Biochemist: An arginine projects from a helix at the edge of this site, beside a patch of alanine and valine. The target is a putative PIN family toxin from a Desulfovibrionales toxin-antitoxin system.

Its sequence is: MTKAERFVIDSNVLISAALRASGPPAGLLEALHRSTAVLLFSHETQAELVSRLMKNKFDRYVSVPMRQRFLAQLDAVSEYVPIVNRPMGCRDPEDDIFLETAVNGNADCLITGDKDLLAMHPFQGIPILLPAQGLMLFFSG

The starting minibinder, 72 residues long, is: MSKEEQIKIIKKLLEALRRIYKKVNILEDKIDKSDDDGDDENKKIKKILEKIQEILMAIIQELRFILHILQQ

Folding the sequences together gives this model.
């Protein structure tokens, strides 16, 4: 049985991991880096992450070079999945790209803290989980 | 070589590079958790691993750029 896992992770979870060294978002990402698991991006979800993470409001917490390094490290463990911006039924249409990336990429899991996305669990058989749940189910031991 | 064959080769290379990058991450973690934290050899090895990580990230970025061009 292979332990290769395919994850889509919501931008807010990744930003939380970039800004704080502790907690479930940071722990999940650390575990992903040390495993055979891959992070699934589409160009659209990657662009959203870059746009949000590089905003000036984060300058006082993590320097621009450090945030750029964080993005490069994510890219090194990522696989890119094409999407066509199909509506997926989210209450916030901007979140559709995460679901479409998960479907097209054959994701094992979508990780988010967004209540609207969590309420859609499971989506086409794909679990939608909190960071702590993903860490416990896939990386604890 | 056809464009389609070039794309397949680059995707295989990216997969292999990601696997190597993850193995380097695992080795770095083992050194960080070692009780021998003052050892000069461990410090030298960690510096080498960090250089390998930087080289791998650069190669991955260049291959993704080439892949993007081919898929247009």
């Amino acid at each position: 049985m292979t332990k290769a896992e395919r994850f889509v992770i919501d931008s807010n979870v990744l930003i939380s991991a970039a800004l704080r060294a502790s907690g479930p978002p940071a722990g999940l990402l650390e575990a992903l880096h040390r495993s055979t698991a891959v992070l699934l991006f589409s160009h659209e979800t990657q662009a959203e992450l870059v746009s949000r993470l590089m905003k000036n409001k984060f300058d006082r917490y993590v320097s621009v070079p450090m945030r750029q390094r964080f993005l490069a490290q994510l890219d090194a463990v990522s696989e890119y999945v094409p999407i066509v911006n199909r509506p997926m039924g989210c209450r916030d249409p901007e979140d559709d790209i995460f679901l479409e990336t998960a479907v097209n990429g054959n994701a094992d899991c979508l990780i988010t803290g967004d209540k609207d996305l969590l309420a859609m669990h499971p989506f086409q058989g794909i679990p939608i989980l909190l960071p702590a749940q993903g860490l416990m189910l896939f990386f604890s031991g | 070589m056809s464009k389609e064959e070039q794309i397949k080769i680059i995707k295989k290379l990216l997969e292999a590079l990601r696997r190597i990058y993850k193995k380097v991450n695992i080795l770095e973690d083992k050194i960080d958790k070692s009780d021998d934290d003052g050892d000069d050899e461990n410090k030298k090895i960690k510096k080498i691993l960090e250089k390998i990580q930087e080289i791998l990230m650069a190669i991955i970025q260049e291959l993704r750029f080439i892949l993007h061009i081919l898929q247009q």

How do they meet?

Structural biologist: All structures and binding outcomes here are computed predictions, not measurements. On the binder's first helix, R18 and Y21 cover a hydrophobic patch around target V77, K22 and N25 hydrogen-bond to the target backbone, and D29 pairs with target R34. On the second, M57 and I60 rest on target alanines, R64 pairs with target D75, and E54 with that arginine, R69.

Biochemist: What does R18Y+Y21F do to the binder?

Structural biologist: Computed binding goes down sharply, and no reliable pose emerges. R18 lay against target V38 and V77, and Y21 against target A76 and V77. Swapping a flexible arginine for a ring may spoil the fit, or Y21 may need its hydroxyl. The start remains our working design.

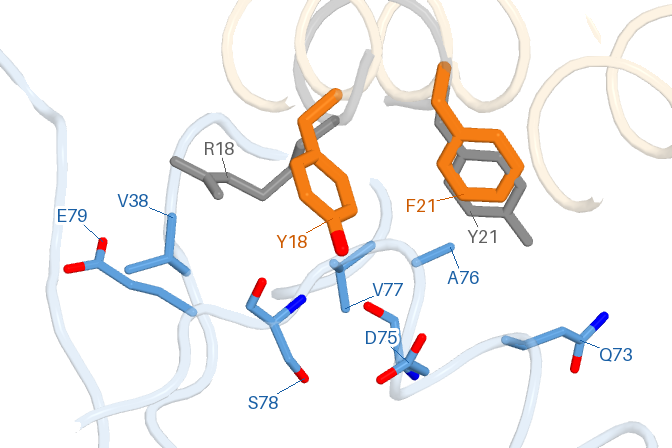
R18Y+Y21F is overlaid on the earlier pose near target V38, A76 and V77, with old side chains gray, new ones orange and target residues blue. Here and below, any dashes link polar atoms that lie close in one sampled model; the description keeps to bonds found in a majority of the models.

Biochemist: And K22L+D29T?

Structural biologist: It is predicted to bind far worse, with no dependable placement. K22 donated hydrogen bonds to the backbone of target L32, S35 and A37, where a helix runs into a loop. Leucine cannot do that, and threonine cannot keep the salt bridge to target R34, so either loss could contribute.

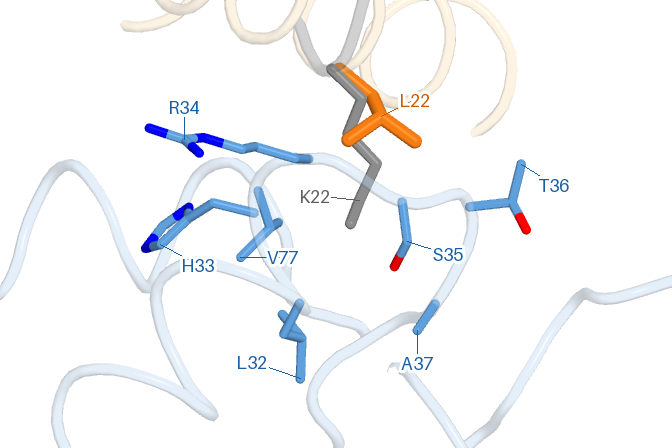
K22L is overlaid on the earlier pose beside target L32, S35 and A37.

Biochemist: What about D29A+M57E?

Structural biologist: Computed binding goes up, and this becomes the working design. A29 still touches target R34, without the salt bridge. M57 lay against target A72 and Q73; E57 keeps the A72 contact and forms a salt bridge with target R69. That charge pair plausibly helps, though the two mutations aren't separated.

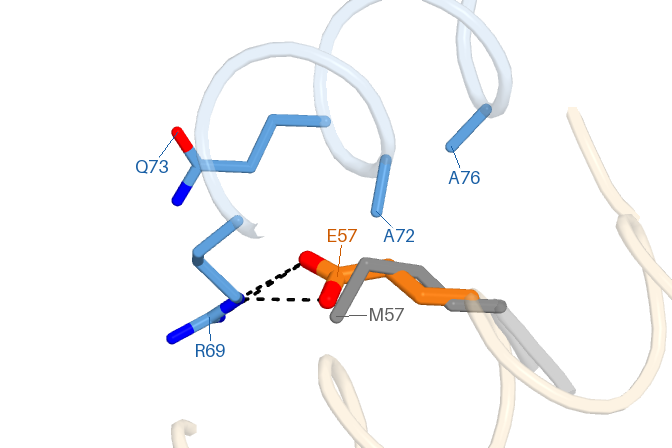
M57E is shown with target R69, A72 and Q73.

Biochemist: How does K22Y+E57D fare?

Structural biologist: Far worse in predicted binding, and its position is uncertain. Tyrosine probably cannot fit where lysine's amino group met the target's backbone oxygens, and the shorter aspartate may reach target R69 less easily.

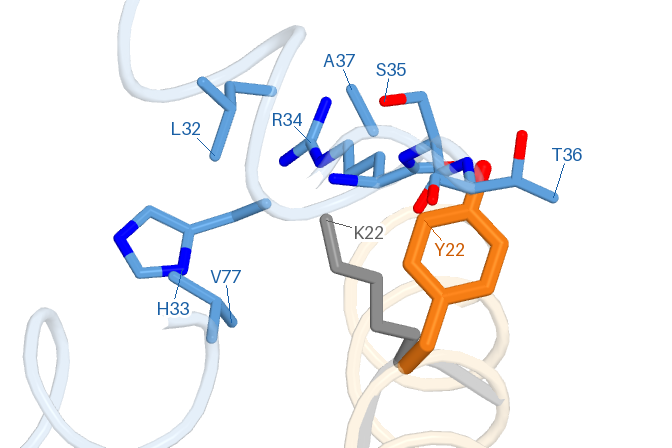
K22Y is superimposed on the earlier pose near target S35, T36 and A37.

Biochemist: Suppose the step is I26L+A29R.

Structural biologist: Computed binding goes down. Both old side chains touched target R34. L26 loses that contact, while R29 keeps it but brings two positive charges together, which is likely unfavorable. Binder N25 also loses its hydrogen bond to the backbone of target H33.

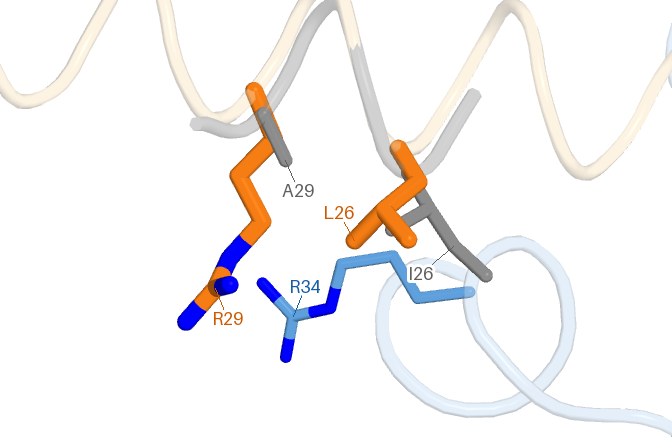
I26L+A29R is shown beside target R34.

Biochemist: What happens with A29L+E57Q?

Structural biologist: That variant is predicted to bind worse. L29 touches target E30 instead of R34, and Q57 trades the bridge to target R69 for a hydrogen bond to target D75. Binder E54 loses its bridge and N25 its hydrogen bond. Some new packing appears elsewhere, suggesting a shifted pose that doesn't repay those losses.

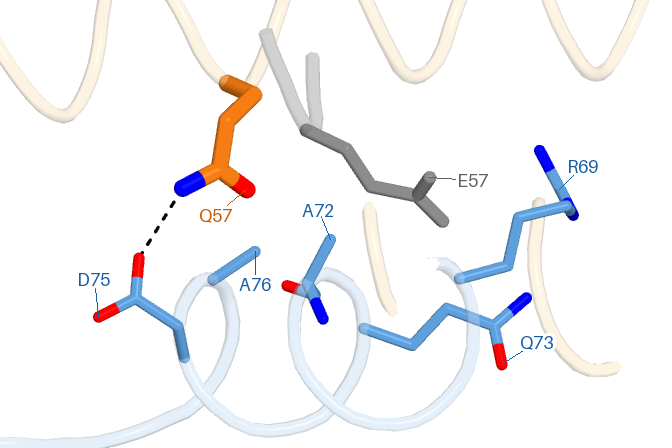
E57Q appears with target R69, A72 and D75.

Biochemist: And R18N+K22R?

Structural biologist: Computed binding falls steeply, leaving no trustworthy pose. In the working design, R18 touches target V38 and V77 and hydrogen-bonds to the backbone of target S78; asparagine may be too short for that. R22 keeps the charge, but its broad, flat tip may not suit lysine's niche.

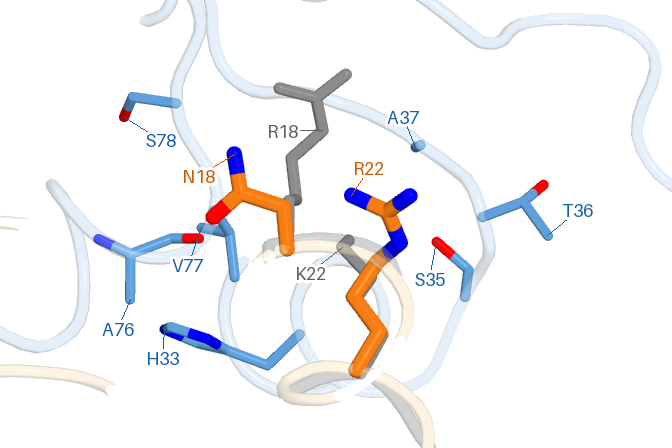
R18N+K22R is overlaid on the earlier pose near target S35, A37, V77 and S78.

Biochemist: What comes of E54S+I60M?

Structural biologist: Predicted binding goes down. S54 has no lasting target contact, whereas E54 bridged to target R69. M60 rests on target A76 as isoleucine did. The lost charge pair is the more visible explanation, though methionine may also cost something.

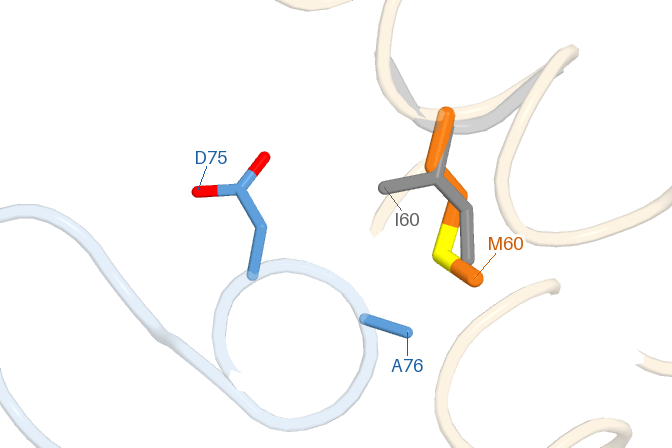
I60M is shown against target D75 and A76.

Biochemist: How about E54N+R64E?

Structural biologist: It is predicted to bind much worse. R64 paired with target D75, hydrogen-bonded to the backbone of D75 and S78, and lay against target Y80. E64 loses all that and probably repels D75. N54 keeps only a hydrogen bond to target R69, and binder R18 leaves the target's valines for D75 and A76.

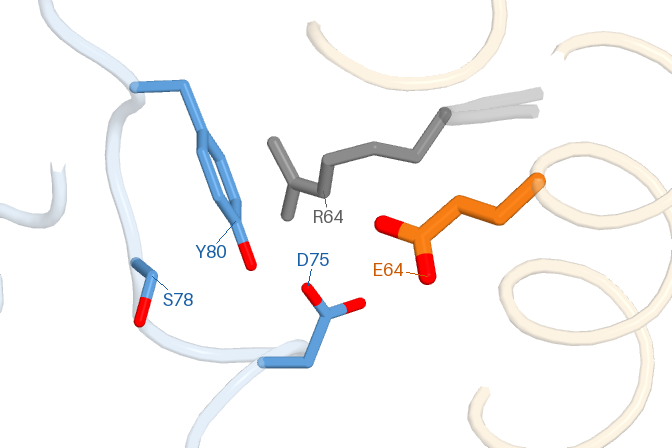
R64E appears with target D75, S78 and Y80.

Biochemist: What does K22E+E57L give?

Structural biologist: A large drop in computed binding, without a reliable pose. Glutamate cannot donate lysine's hydrogen bonds and would face the target's partly negative backbone oxygens. Leucine cannot form a salt bridge with target R69. Both may hurt.

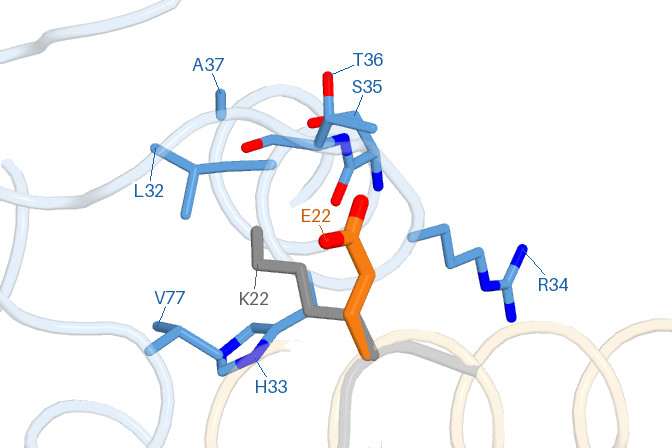
K22E is placed on the earlier pose beside target L32, S35 and A37.

Biochemist: And I26Y+E57R?

Structural biologist: Computed binding goes down a long way. Y26 only grazes target R34, where isoleucine sat against it. R57 lies along target A72, Q73 and A76, but puts positive charge beside target R69, and the bridges from binder positions 54 and 57 both vanish. Repulsion is a reasonable inference.

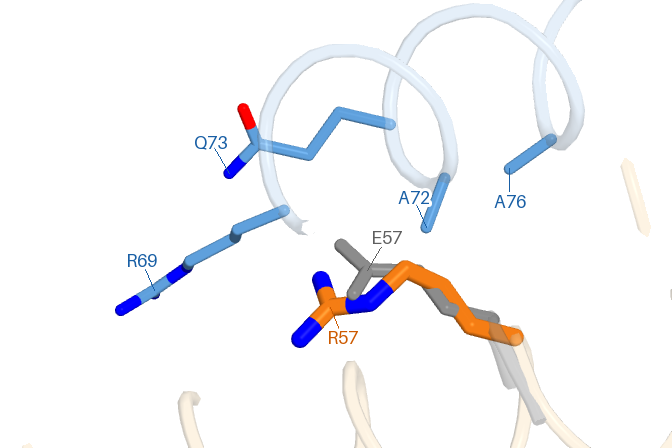
E57R is shown among target R69, A72, Q73 and A76.

Biochemist: Where does E54S+R64A lead?

Structural biologist: To far worse predicted binding, with no settled placement. Serine gives up the bridge to target R69, and alanine cannot reproduce arginine's contacts with target D75, S78 and Y80. E54S was less damaging alongside I60M, which points toward R64A without isolating it.

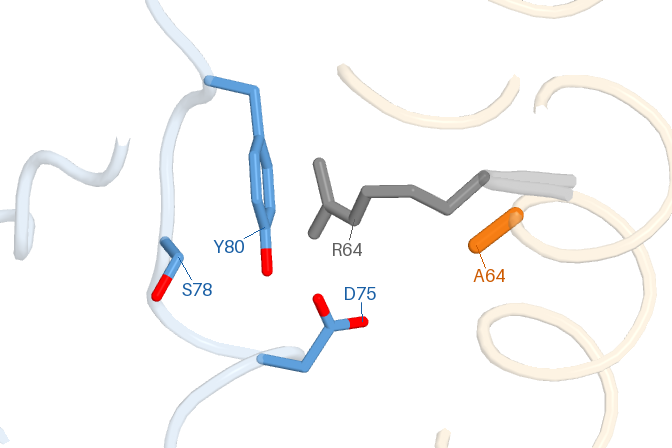
R64A is shown near target D75, S78 and Y80.

Biochemist: What about I26Y+Q61W?

Structural biologist: Computed binding drops heavily, and the pose is unresolved. I26 rested on target R34, while Q61 only brushed target A72 and D75. The large rings may crowd the interface, but the contacts don't establish a cause.

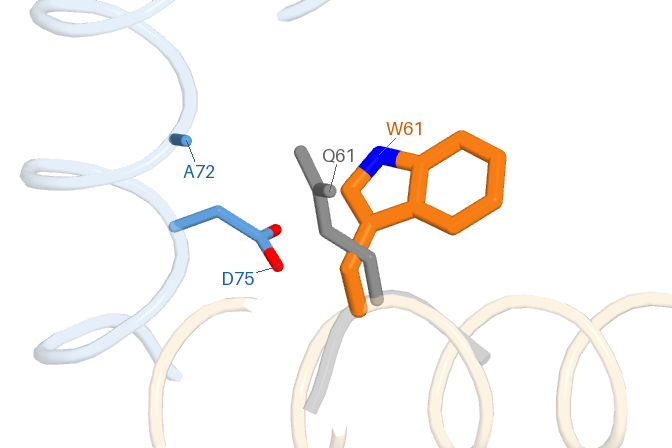
Q61W appears beside target A72 and D75.

Biochemist: How does Y21F+K22R compare?

Structural biologist: It is predicted to bind far worse than the working design, again without a credible pose. The ring that covered target A76 and V77 remains, as does the charge that faced the target loop. Lysine's exact shape, tyrosine's hydroxyl, or both therefore seem to matter.

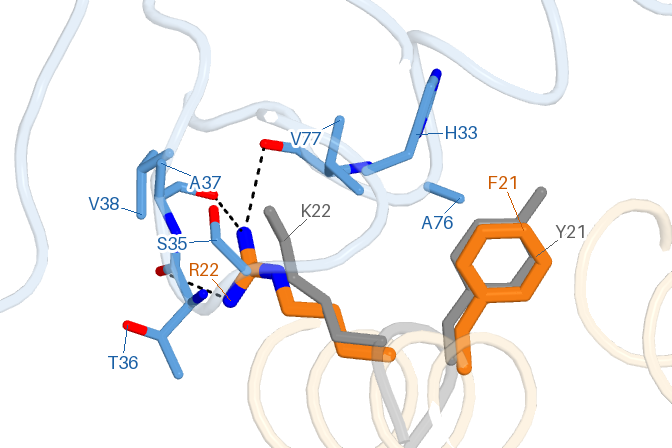
Y21F+K22R is shown with target S35, A37, A76 and V77.

Biochemist: And K22G+E57D?

Structural biologist: Computed binding goes down sharply, and no pose is convincing. Glycine removes the side chain that bonded to the target loop and may loosen the binder's helix. Aspartate again shortens the reach toward target R69.

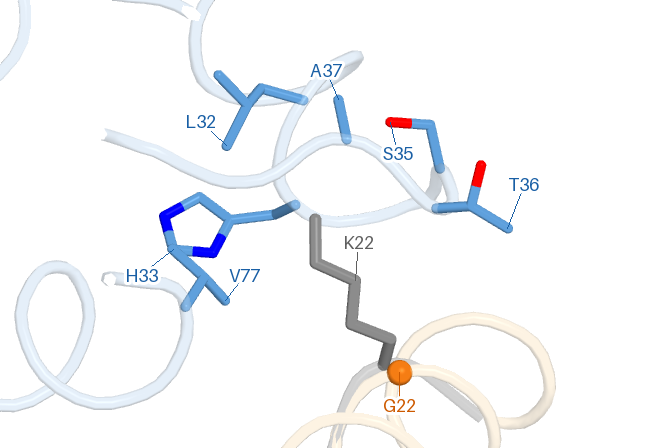
K22G is overlaid on the earlier pose near target L32, S35 and A37.

Biochemist: What does I60V+E62K do?

Structural biologist: It is predicted to bind better, so both mutations join the working design. I60 touched target A76; the smaller V60 touches both D75 and A76, perhaps letting the helix sit more snugly. Position 62 makes no lasting target contact before or after, so contacts can't explain any contribution from it.

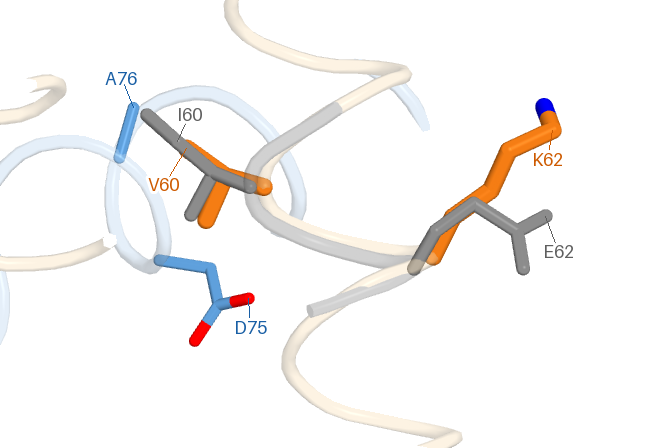
I60V+E62K is shown with target D75 and A76.

Biochemist: And E50D+Q71E?

Structural biologist: Computed binding goes up, and both mutations are kept. E50 only skimmed target R69, whereas D50 forms a salt bridge with it, joining binder E54 and E57. That seems the likelier cause, since neither Q71 nor E71 steadily touches the target, but the effects aren't separated.

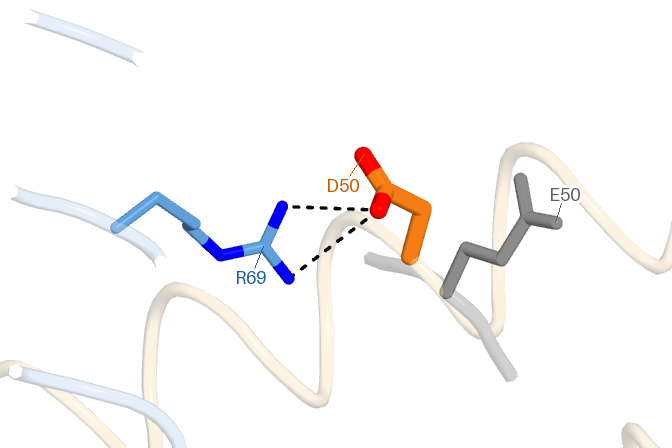
E50D is shown beside target R69.

Biochemist: Which design comes out best overall?

Structural biologist: The one carrying D29A+E50D+M57E+I60V+E62K+Q71E. It is predicted to bind far better than the start, with a confidently modelled interface.

Its sequence is: MSKEEQIKIIKKLLEALRRIYKKVNILEAKIDKSDDDGDDENKKIKKILDKIQEILEAIVQKLRFILHILEQ

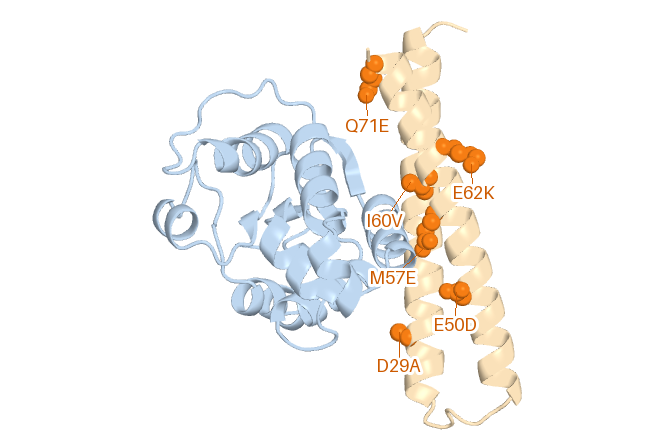
The whole final complex has the target in pale blue and the binder in pale orange, with side chains that differ from the start as orange spheres.

Biochemist: So what does this target want from a binder?

Structural biologist: The mutations came in pairs, so single-position preferences are inferences. On the binder's first helix, the predictions favor lysine at 22, bonding to the backbone of target L32, S35 and A37; every step replacing it, even with arginine, sharply lowers computed binding. They favor keeping R18 and Y21 over target V77, N25 at the backbone of target H33, and nonpolar I26 and small A29 against target R34.

On the second helix, they favor acidic side chains around target R69, namely binder D50, E54 and E57. A compact valine at 60 suits target A76, and arginine at 64 engages target D75, S78 and Y80. Binder Q61 against target A72 and binder H68 hydrogen-bonded to target H43 complete the interface.

They disfavor positive charge next to target R34 or R69, negative charge at binder position 64, loss of the acids at 54 and 57, and bulky rings at 22, 26 or 61.